Reading an antibody interface on an HTH arsR-type domain-containing protein

The surface that this antibody Fv covers on its target, an HTH arsR-type domain-containing protein, is mostly helical, with a short stretch of loop. Acidic side chains dot the patch, alongside a neighbouring arginine and lysine, a proline and a few leucines.

Target sequence: MSSFDIDKLDDVIHSRLRLGIMTLLADSEAETFNALKEALKATQGNLSIQLRKLEEAGYVSIDKQIVSRKTLTTARLTPEGRKAFDAYLEALYSMVGRKPD

Starting design: VH: DVQLQESGPSLVKPSQTLSLTCSVTGDSVTLQSWSWIRKFPGNRLEYMGYVSFRGKRGYNPSLKSRISITRDTSKNQYYLDLNSVTTEDTATYYCANKRGLYWGQGTLVTVSA VL: DIVLTQSPATLSVTPGNSVSLSCRASQSVEFELHWYQQKSHESPRLLIKYSDDLASGIPSRFRGRGRGTRFRLSINSVETEDFGMYFCQQGKNFSPTFGGGTKLEIK

This is the structural model for those sequences.
């Protein structure tokens, strides 16, 4: 069995939808809830749950504003989230045999 | 083995557009975000901007009206266009991945009449 | 824009001695402060990411610390290969900026 540290593969990020959220937020300053929903082809309920899990971990900040009598929800990576995502990618590359960055 | 190489003119006249190419080997240009950085005489570094793996672009506000960063996935290259150059744009230009792990060797561009 | 101020501008040191370089940000960047080395005629090299994480392949004599607006890069027992320019860079707000640099030179 090749030696790698499974504990470095962050369980909060290691989820199909949460990895997708982190990837999209790493690529932009912010994304609206609807932009994330459309890009990830997620249901509103599931996306809301996964965003909350990322927020509770400190990886994502959620801003809610009332604009024209409607709620606008915007998500961003926190500094902790950016650092954790970079570490996740390093762990993933190590696990699949690719040279770490 | 990821390698980056800058190419383009070494001399550009004032008011012209400076156009540089970064050729990427050992990785696909669509798998990372890519940046341009320049170093002025006197060793000052300036981050110019990036194109993301999804094709989004972000530019240094001081250059925003003059800069364009694009990519061509079929050639595995990305580009810098800087319009209306002056002698103050004389610098060594580097391409790099946005995380700062891979850098080209740099190309000196002189802006002179 | 976040302005990064590095000091001193030049630092002269005898190999074997230890040094500390300073970077101050005009507003908090939390821990999103990175350090690069650039030797003469070379491209920049990432040394420290996120204030205190050593980049891959960087010797352990390099150490970063700091949070908020004040950051330091330490080099224990400077070696002759360490002479060159050192830059801090902030990564907050998708508009990265560099400090003015510290030149590390032989005394």
């Amino acid at each position: 069995m090749s030696s790698f540290d499974i504990d470095k593969l962050d369980d909060v990020i290691h989820s199909r939808l949460r990895l997708g959220i982190m990837t999209l937020l790493a690529d932009s300053e912010a994304e609206t809830f609807n932009a994330l929903k459309e890009a990830l082809k997620a249901t509103q309920g599931n996306l809301s749950i996964q965003l909350r899990k990322l927020e509770e971990a400190g990886y994502v900040s959620i801003d809610k504003q009332i604009v024209s009598r409607k709620t606008l929800t915007t998500a961003r990576l926190t500094p902790e989230g950016r650092k954790a995502f970079d570490a996740y990618l390093e762990a993933l590359y190590s696990m699949v045999g690719r040279k770490p960055d | 083995d990821v390698q980056l190489q800058e190419s383009g003119p070494s001399l550009v006249k004032p008011s012209q557009t400076l156009s540089l190419t970064c050729s990427v080997t050992g990785d696909s240009v669509t798998l990372q975000s890519w940046s341009w950085i320049r170093k002025f005489p006197g060793n000052r570094l300036e981050y110019m901007g990036y194109v993301s793996f999804r094709g989004k672009r972000g530019y240094n506000p001081s250059l925003k009206s003059r800069i364009s960063i694009t990519r061509d996935t079929s050639k595995n290259q990305y580009y810098l266009d800087l319009n209306s150059v002056t002698t103050e744009d004389t610098a060594t230009y580097y391409c790099a991945n946005k995380r700062g792990l891979y850098w080209g060797q740099g190309t000196l561009v002189t802006v002179s009449a | 824009d976040i302005v990064l101020t590095q000091s001193p501008a030049t630092l002269s040191v005898t190999p074997g001695n230890s040094v500390s370089l300073s970077c101050r940000a005009s507003q908090s960047v939390e821990f999103e402060l990175h350090w690069y080395q650039q030797k003469s005629h070379e491209s920049p090299r990432l040394l420290i990411k996120y204030s205190d994480d050593l980049a891959s392949g960087i010797p352990s004599r390099f150490r970063g610390r700091g949070r908020g607006t004040r950051f330091r890069l330490s080099i224990n027992s400077v070696e002759t290969e360490d002479f060159g320019m050192y830059f801090c860079q902030q990564g907050k707000n998708f508009s990265p900026t560099f400090g003015g640099g510290t030149k590390l030179e032989i005394k």

Every structure and outcome here is computed, and none comes from measurement. Numbering is sequential along each chain and follows no antibody scheme. Antibody residues are marked heavy or light, and unmarked residues belong to the target.

What happens on mutating light phenylalanine 31 to arginine? Predicted affinity is much lower. In CDR-L1, the phenylalanine lies against the target's Pro79, Glu80 and Lys83, whereas the variant cannot be placed reliably on the target. Arginine might pair with Glu80, but it probably sacrifices nonpolar packing and brings positive charge near Lys83.

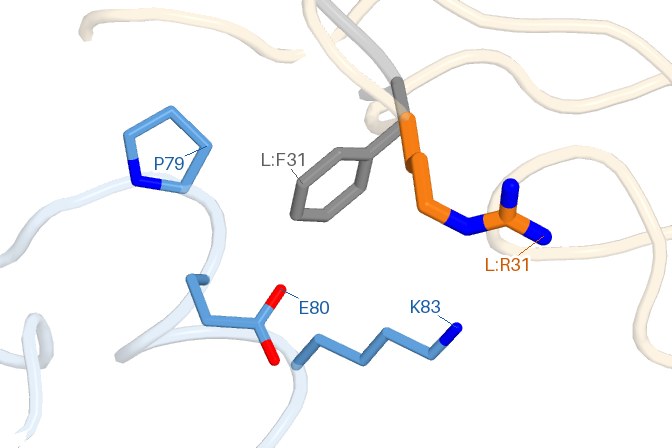
Light phenylalanine 31 to arginine beside Pro79, Glu80 and Lys83, with the old side chain gray, the new one orange and target residues blue. The close-ups each come from a single predicted structure, whose polar contacts are dashed; only those that persist from model to model count as bonds in the text.

How does heavy arginine 54 to tyrosine fare? It is predicted to impair binding severely. This CDR-H2 arginine rests on Leu24 and Asp27, and with tyrosine no dependable binding arrangement emerges. A flexible, positive side chain plausibly suits this acidic area better than a rigid ring.

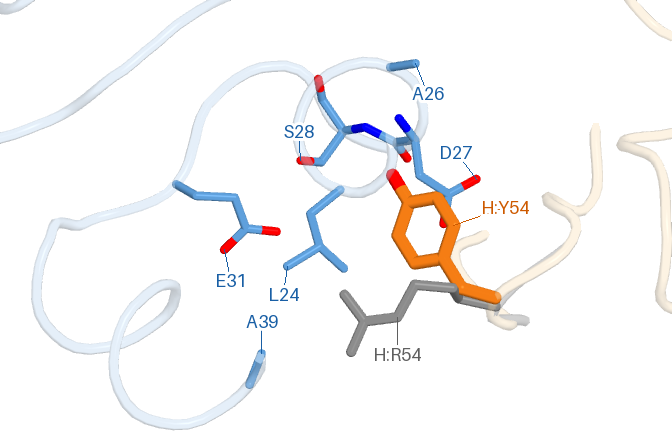
Heavy arginine 54 to tyrosine, overlaid on the earlier pose near Leu24, Asp27 and Glu31.

What follows from light tyrosine 50 to threonine? The variant is a far poorer predicted binder. The CDR-L2 tyrosine spreads across Arg82, Lys83 and Asp86, and without it the antibody's position becomes uncertain. Threonine is probably too short to cover that stretch of helix.

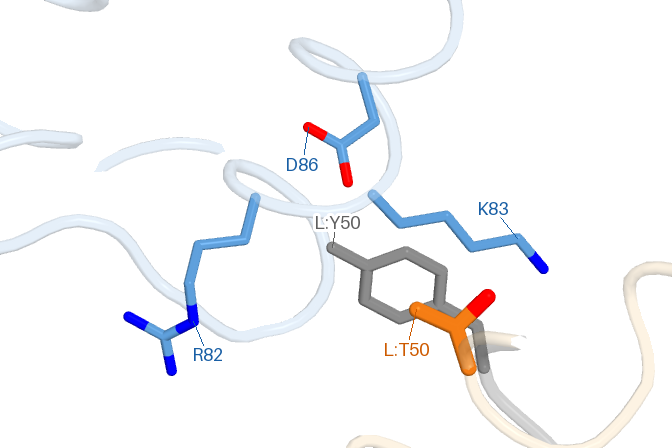
Light tyrosine 50 to threonine, overlaid on the earlier pose with Arg82, Lys83 and Asp86.

What is the joint effect of heavy phenylalanine 53 to tryptophan, heavy arginine 99 to asparagine and heavy tyrosine 102 to leucine? The set is predicted to be very harmful. Tryptophan keeps the packing on Thr23 and Asp27 and adds a hydrogen bond to Asp27, while heavy Arg54 gains a salt bridge to Glu31. In CDR-H3, however, asparagine gives up the salt bridge to Asp86, and leucine touches Asp101 without tyrosine's hydrogen bond. The lost bridge is a plausible cause, though the mutations cannot be judged separately.

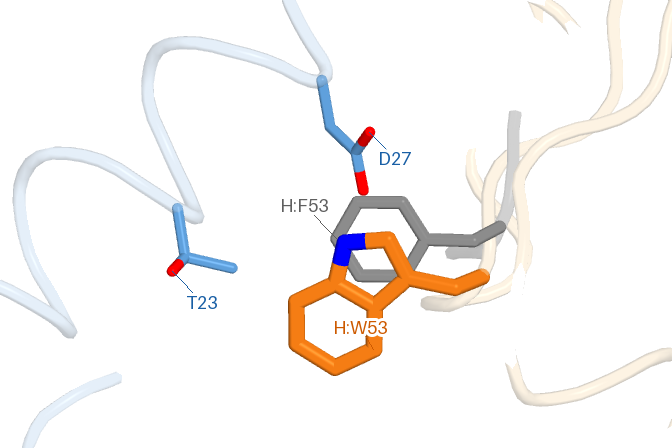
Heavy phenylalanine 53 to tryptophan, with Thr23 and Asp27.

How does light tyrosine 50 to arginine compare with the best design so far, still the starting one? Its predicted affinity is far lower. The packing on Arg82, Lys83 and Asp86 gives way to a complex too uncertain to interpret. Since threonine also fares badly, the site seems to favor a broad, neutral ring, and the two basic neighbours may additionally repel arginine.

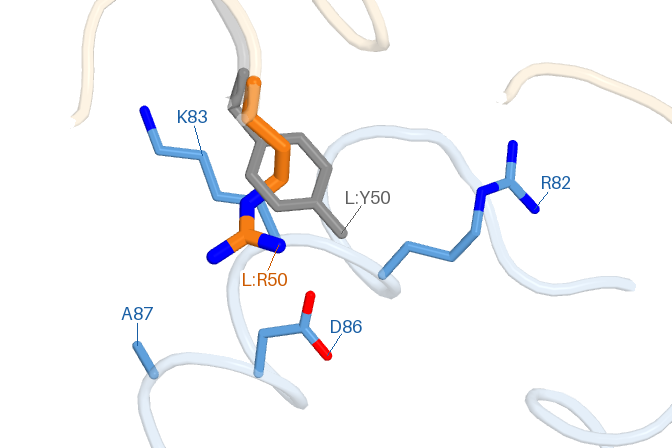
Light tyrosine 50 to arginine, overlaid on the earlier pose by Arg82, Lys83, Asp86 and Ala87.

What comes of combining heavy serine 52 to phenylalanine, heavy arginine 54 to lysine and heavy arginine 99 to tyrosine? Together they are predicted to impair binding. Phenylalanine touches Asp27 but cannot supply serine's hydrogen bond, lysine shifts from Leu24 and Asp27 to Thr23, and tyrosine replaces the Asp86 salt bridge with a hydrogen bond and packing. Heavy Phe53 also leaves Asp27. New contacts, including a backbone hydrogen bond from heavy Leu31 to Tyr93, apparently do not compensate.

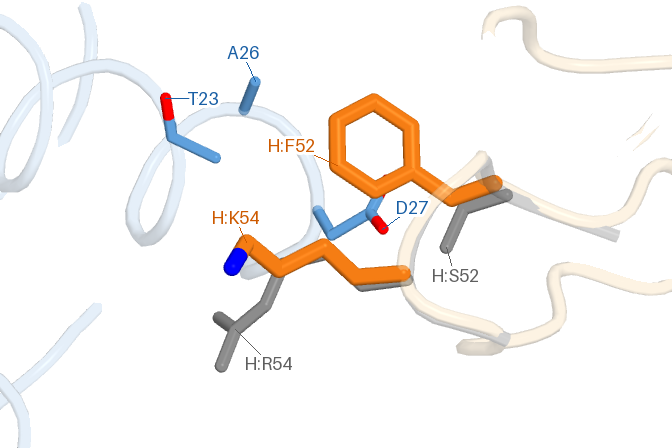
Heavy arginine 54 to lysine and heavy serine 52 to phenylalanine near Thr23, Ala26 and Asp27, with the old binder overlaid on the new pose.

What does light phenylalanine 31 to lysine do? It is predicted to be strongly harmful. The ring that covers Pro79, Glu80 and Lys83 is gone, and the model finds no convincing fit. Lysine and arginine give the same result, suggesting that a positive side chain is a poor substitute for nonpolar surface here.

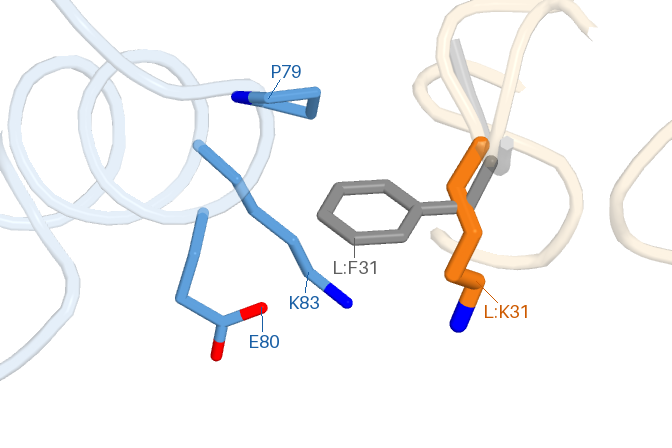
Light phenylalanine 31 to lysine, overlaid on the earlier pose with Pro79, Glu80 and Lys83.

Does heavy serine 33 to asparagine alter the prediction? Predicted affinity stays about the same. Either CDR-H1 residue only grazes Asp27. Elsewhere, heavy Arg54 gains a salt bridge to Asp27 and heavy Asp1 meets Lys99, but these bring no evident benefit, and the mutation is not kept.

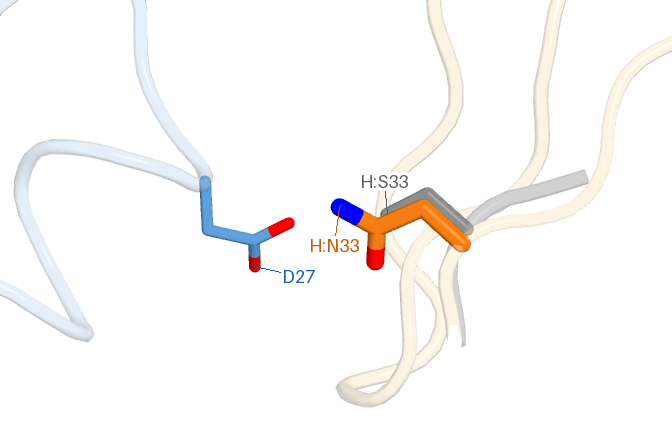
Heavy serine 33 to asparagine, next to Asp27.

What about light phenylalanine 94 to threonine? It is predicted to be harmless, but offers no gain and is not retained. Threonine preserves this CDR-L3 position's packing on Glu29 and adds a hydrogen bond to it, so a ring appears dispensable beside this polar loop.

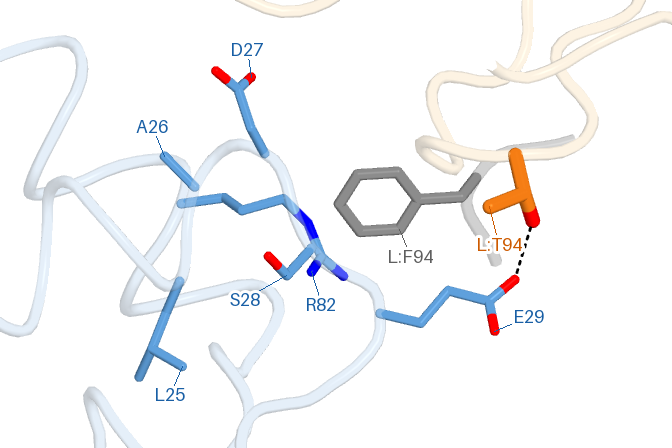
Light phenylalanine 94 to threonine, with Ser28, Glu29 and Arg82 among the surrounding residues.

How do light glutamate 30 to aspartate, light phenylalanine 31 to isoleucine and light glutamate 32 to methionine perform together? They are predicted to improve binding, and this variant becomes the best design so far. Aspartate packs on Pro79, which its predecessor only brushes, and isoleucine maintains contact with Pro79 and Lys83. Methionine stays on Pro79 and trades a salt bridge with Arg82 for packing against it.

Further off, salt bridges join light Asp52 to Lys83 and heavy Arg99 to Glu90, heavy Tyr102 hydrogen-bonds to the Pro100 backbone, and heavy Leu101 leaves Asp101. A snugger nonpolar fit around Pro79 may explain the gain, but no single mutation can take the credit.

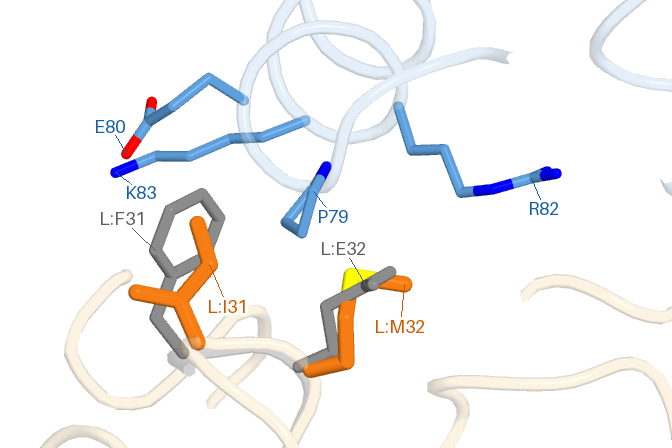
Light phenylalanine 31 to isoleucine and light glutamate 32 to methionine, with Pro79, Glu80, Arg82 and Lys83.

On this new background, what is the effect of light aspartate 53 to valine? Predicted affinity is higher, and the mutation joins the three CDR-L1 changes in the best design so far. The CDR-L2 aspartate forms a salt bridge with Lys83, which valine hardly reaches. Heavy Arg99 loses Glu90, heavy Tyr102 loses Pro100 and Asp101, and light Asp30 comes near the like-charged Glu80. These contacts do not explain the improvement. Possibly light Asp52 already satisfies Lys83, making a second adjacent acid an unnecessary cost.

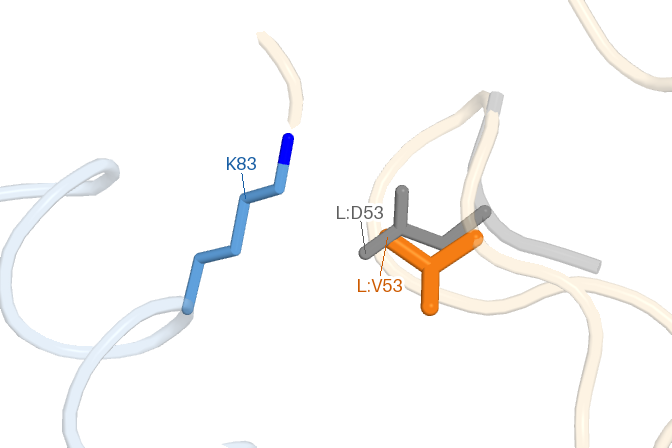
Light aspartate 53 to valine, beside Lys83.

What results from heavy glutamine 32 to asparagine, heavy lysine 56 to arginine and light phenylalanine 94 to leucine? Predicted binding is essentially unchanged, so the set is left behind. Asparagine skims Asp101, and arginine rests on Ser28 in place of lysine's salt bridge to Glu31. Leucine keeps only Glu29, whereas phenylalanine on this background also touches Ser28 and Arg82. The lost contacts seem dispensable, although opposing effects could cancel.

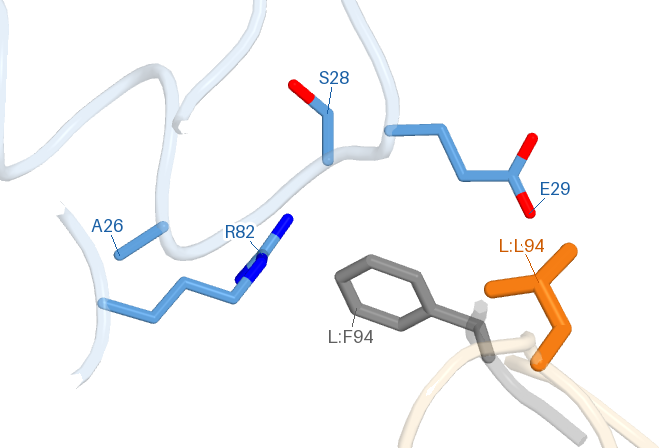
Light phenylalanine 94 to leucine, with Ala26, Ser28, Glu29 and Arg82.

And if light phenylalanine 94 to leucine comes with heavy leucine 31 to isoleucine and heavy serine 52 to arginine? This variant is a poorer predicted binder. Heavy position 31 makes no lasting contact either way, and light Leu94 again touches only Glu29. Arginine replaces serine's hydrogen bond to Asp27 with one to that residue's backbone and lies against Asp27 and Ser28. Heavy Phe53 loses Thr23 and heavy Lys56 loses Glu31, suggesting that the added bulk disturbs CDR-H2.

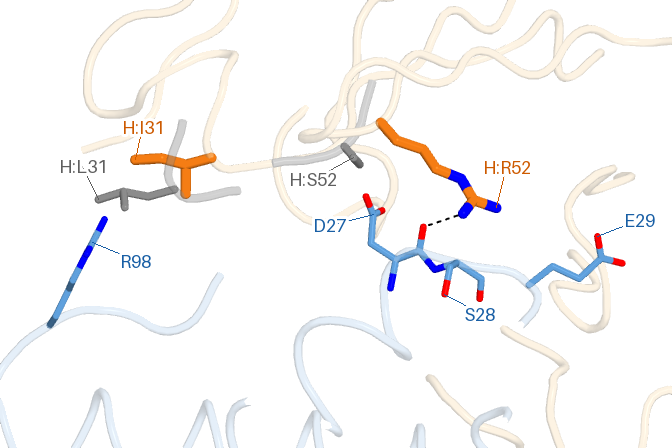
Heavy serine 52 to arginine and heavy leucine 31 to isoleucine, with Asp27, Ser28, Glu29 and Arg98.

Where does heavy tyrosine 102 to valine leave the design? It is a comparable predicted binder and is not adopted. The tyrosine has no stable contact in the best design so far, while valine touches Asp101. Heavy Val2 also meets Asp101, heavy Asp1 pairs with Lys99, and light Lys92 reaches Pro79. Most of these additions involve the end of the target chain, which may be too mobile to contribute much.

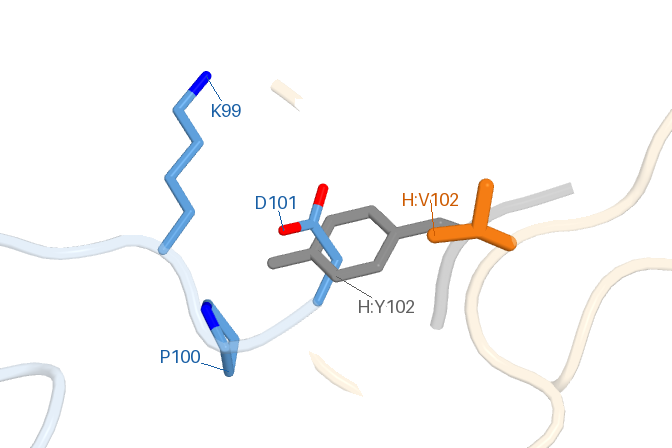
Heavy tyrosine 102 to valine, near Lys99, Pro100 and Asp101.

How does a variant with heavy leucine 31 to phenylalanine, heavy serine 52 to phenylalanine and light tyrosine 50 to isoleucine behave? It is predicted to impair binding greatly, and the antibody sits differently on the target. Light Ile50 meets Glu29 and Arg76 instead of Arg82, Lys83 and Asp86. Heavy Phe52 lies on Leu24 without the Asp27 hydrogen bond, and heavy position 31 still has no steady partner. Changing two likely anchors at once may account for the shift.

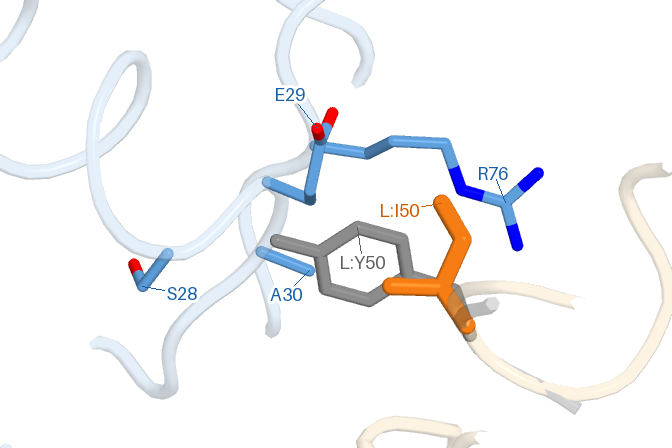
Light tyrosine 50 to isoleucine near Glu29 and Arg76, with the old binder overlaid on the new pose.

What does heavy serine 52 to arginine do alone? It is predicted to be harmful. The hydrogen bond again moves to the Asp27 backbone, and heavy Lys56 again loses Glu31. That bridge also disappears without penalty in the variant containing heavy Arg56, so the likelier problem is the loss of serine's compact fit at Asp27. The variants with phenylalanine here agree with that reading.

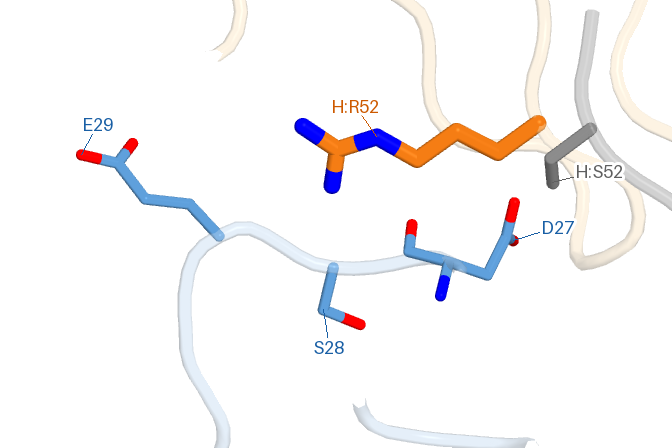
Heavy serine 52 to arginine, with Asp27, Ser28 and Glu29.

What does light phenylalanine 94 to leucine do by itself? It is predicted to be harmless, with no gain to carry forward. Packing on Glu29 survives while that on Ser28 and Arg82 goes. As with threonine, a smaller side chain seems sufficient.

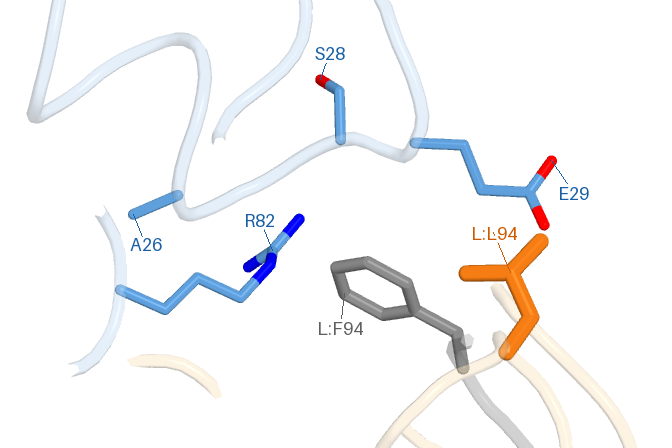
Light phenylalanine 94 to leucine, beside Ala26, Ser28, Glu29 and Arg82.

How does the design respond to light lysine 92 to methionine? Predicted affinity holds level, and lysine stays. Neither side chain at this CDR-L3 position touches the target consistently, which probably explains why removing the charge matters so little.

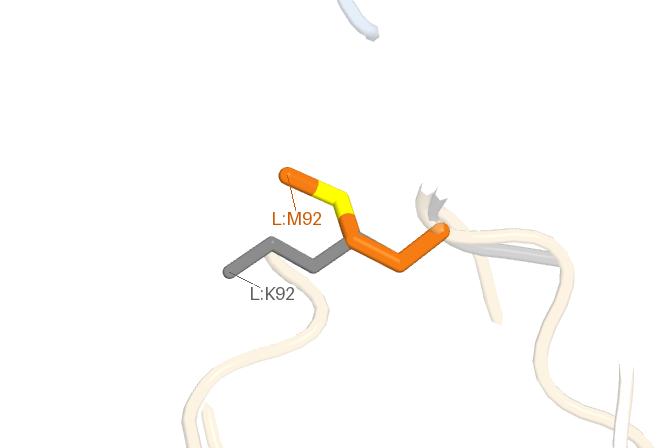
Light lysine 92 to methionine, with no target residue near enough to draw.

The best design overall carries four light-chain mutations: glutamate 30 to aspartate, phenylalanine 31 to isoleucine, glutamate 32 to methionine and aspartate 53 to valine. It is a far better predicted binder than the starting design, and its interface is modelled with confidence.

Final design: VH: DVQLQESGPSLVKPSQTLSLTCSVTGDSVTLQSWSWIRKFPGNRLEYMGYVSFRGKRGYNPSLKSRISITRDTSKNQYYLDLNSVTTEDTATYYCANKRGLYWGQGTLVTVSA VL: DIVLTQSPATLSVTPGNSVSLSCRASQSVDIMLHWYQQKSHESPRLLIKYSDVLASGIPSRFRGRGRGTRFRLSINSVETEDFGMYFCQQGKNFSPTFGGGTKLEIK

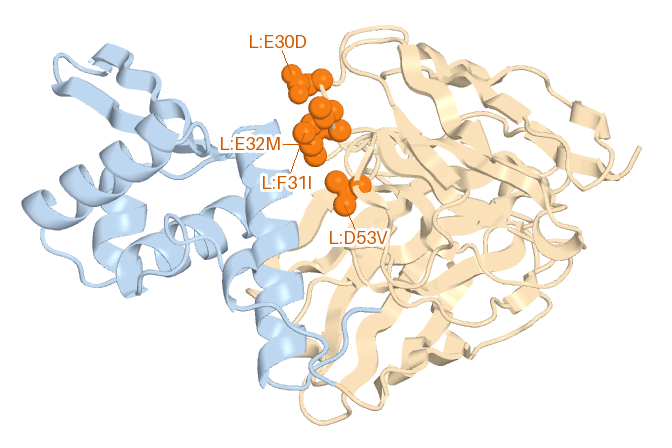
The whole final complex, with the target pale blue, the binder pale orange and the side chains that differ from the start as orange spheres.

On the target helix running from Pro79 to Glu90, the predictions favor uncharged packing ringed by complementary charges. Light Tyr50 supplies a broad ring over Arg82, Lys83 and Asp86. Nonpolar light Ile31 and light Met32, favored as a group with light Asp30, cover Pro79, and valine is preferred to aspartate at light position 53. Around them, light Asp52 pairs with Lys83, light Arg67 with Glu80, light Lys49 with Asp86 and Glu90, and heavy Arg99 with Asp86, though none of these residues is tested alone.

Around Asp27, the predictions favor a small hydrogen-bonding serine at heavy position 52 and arginine at heavy position 54, with heavy Phe53 packing between them. Heavy positions 33 and 102 and light positions 92 and 94 tolerate the single substitutions tried. The changes to avoid are positive charge at light position 31, loss of the ring at light position 50, bulk at heavy position 52 and tyrosine at heavy position 54.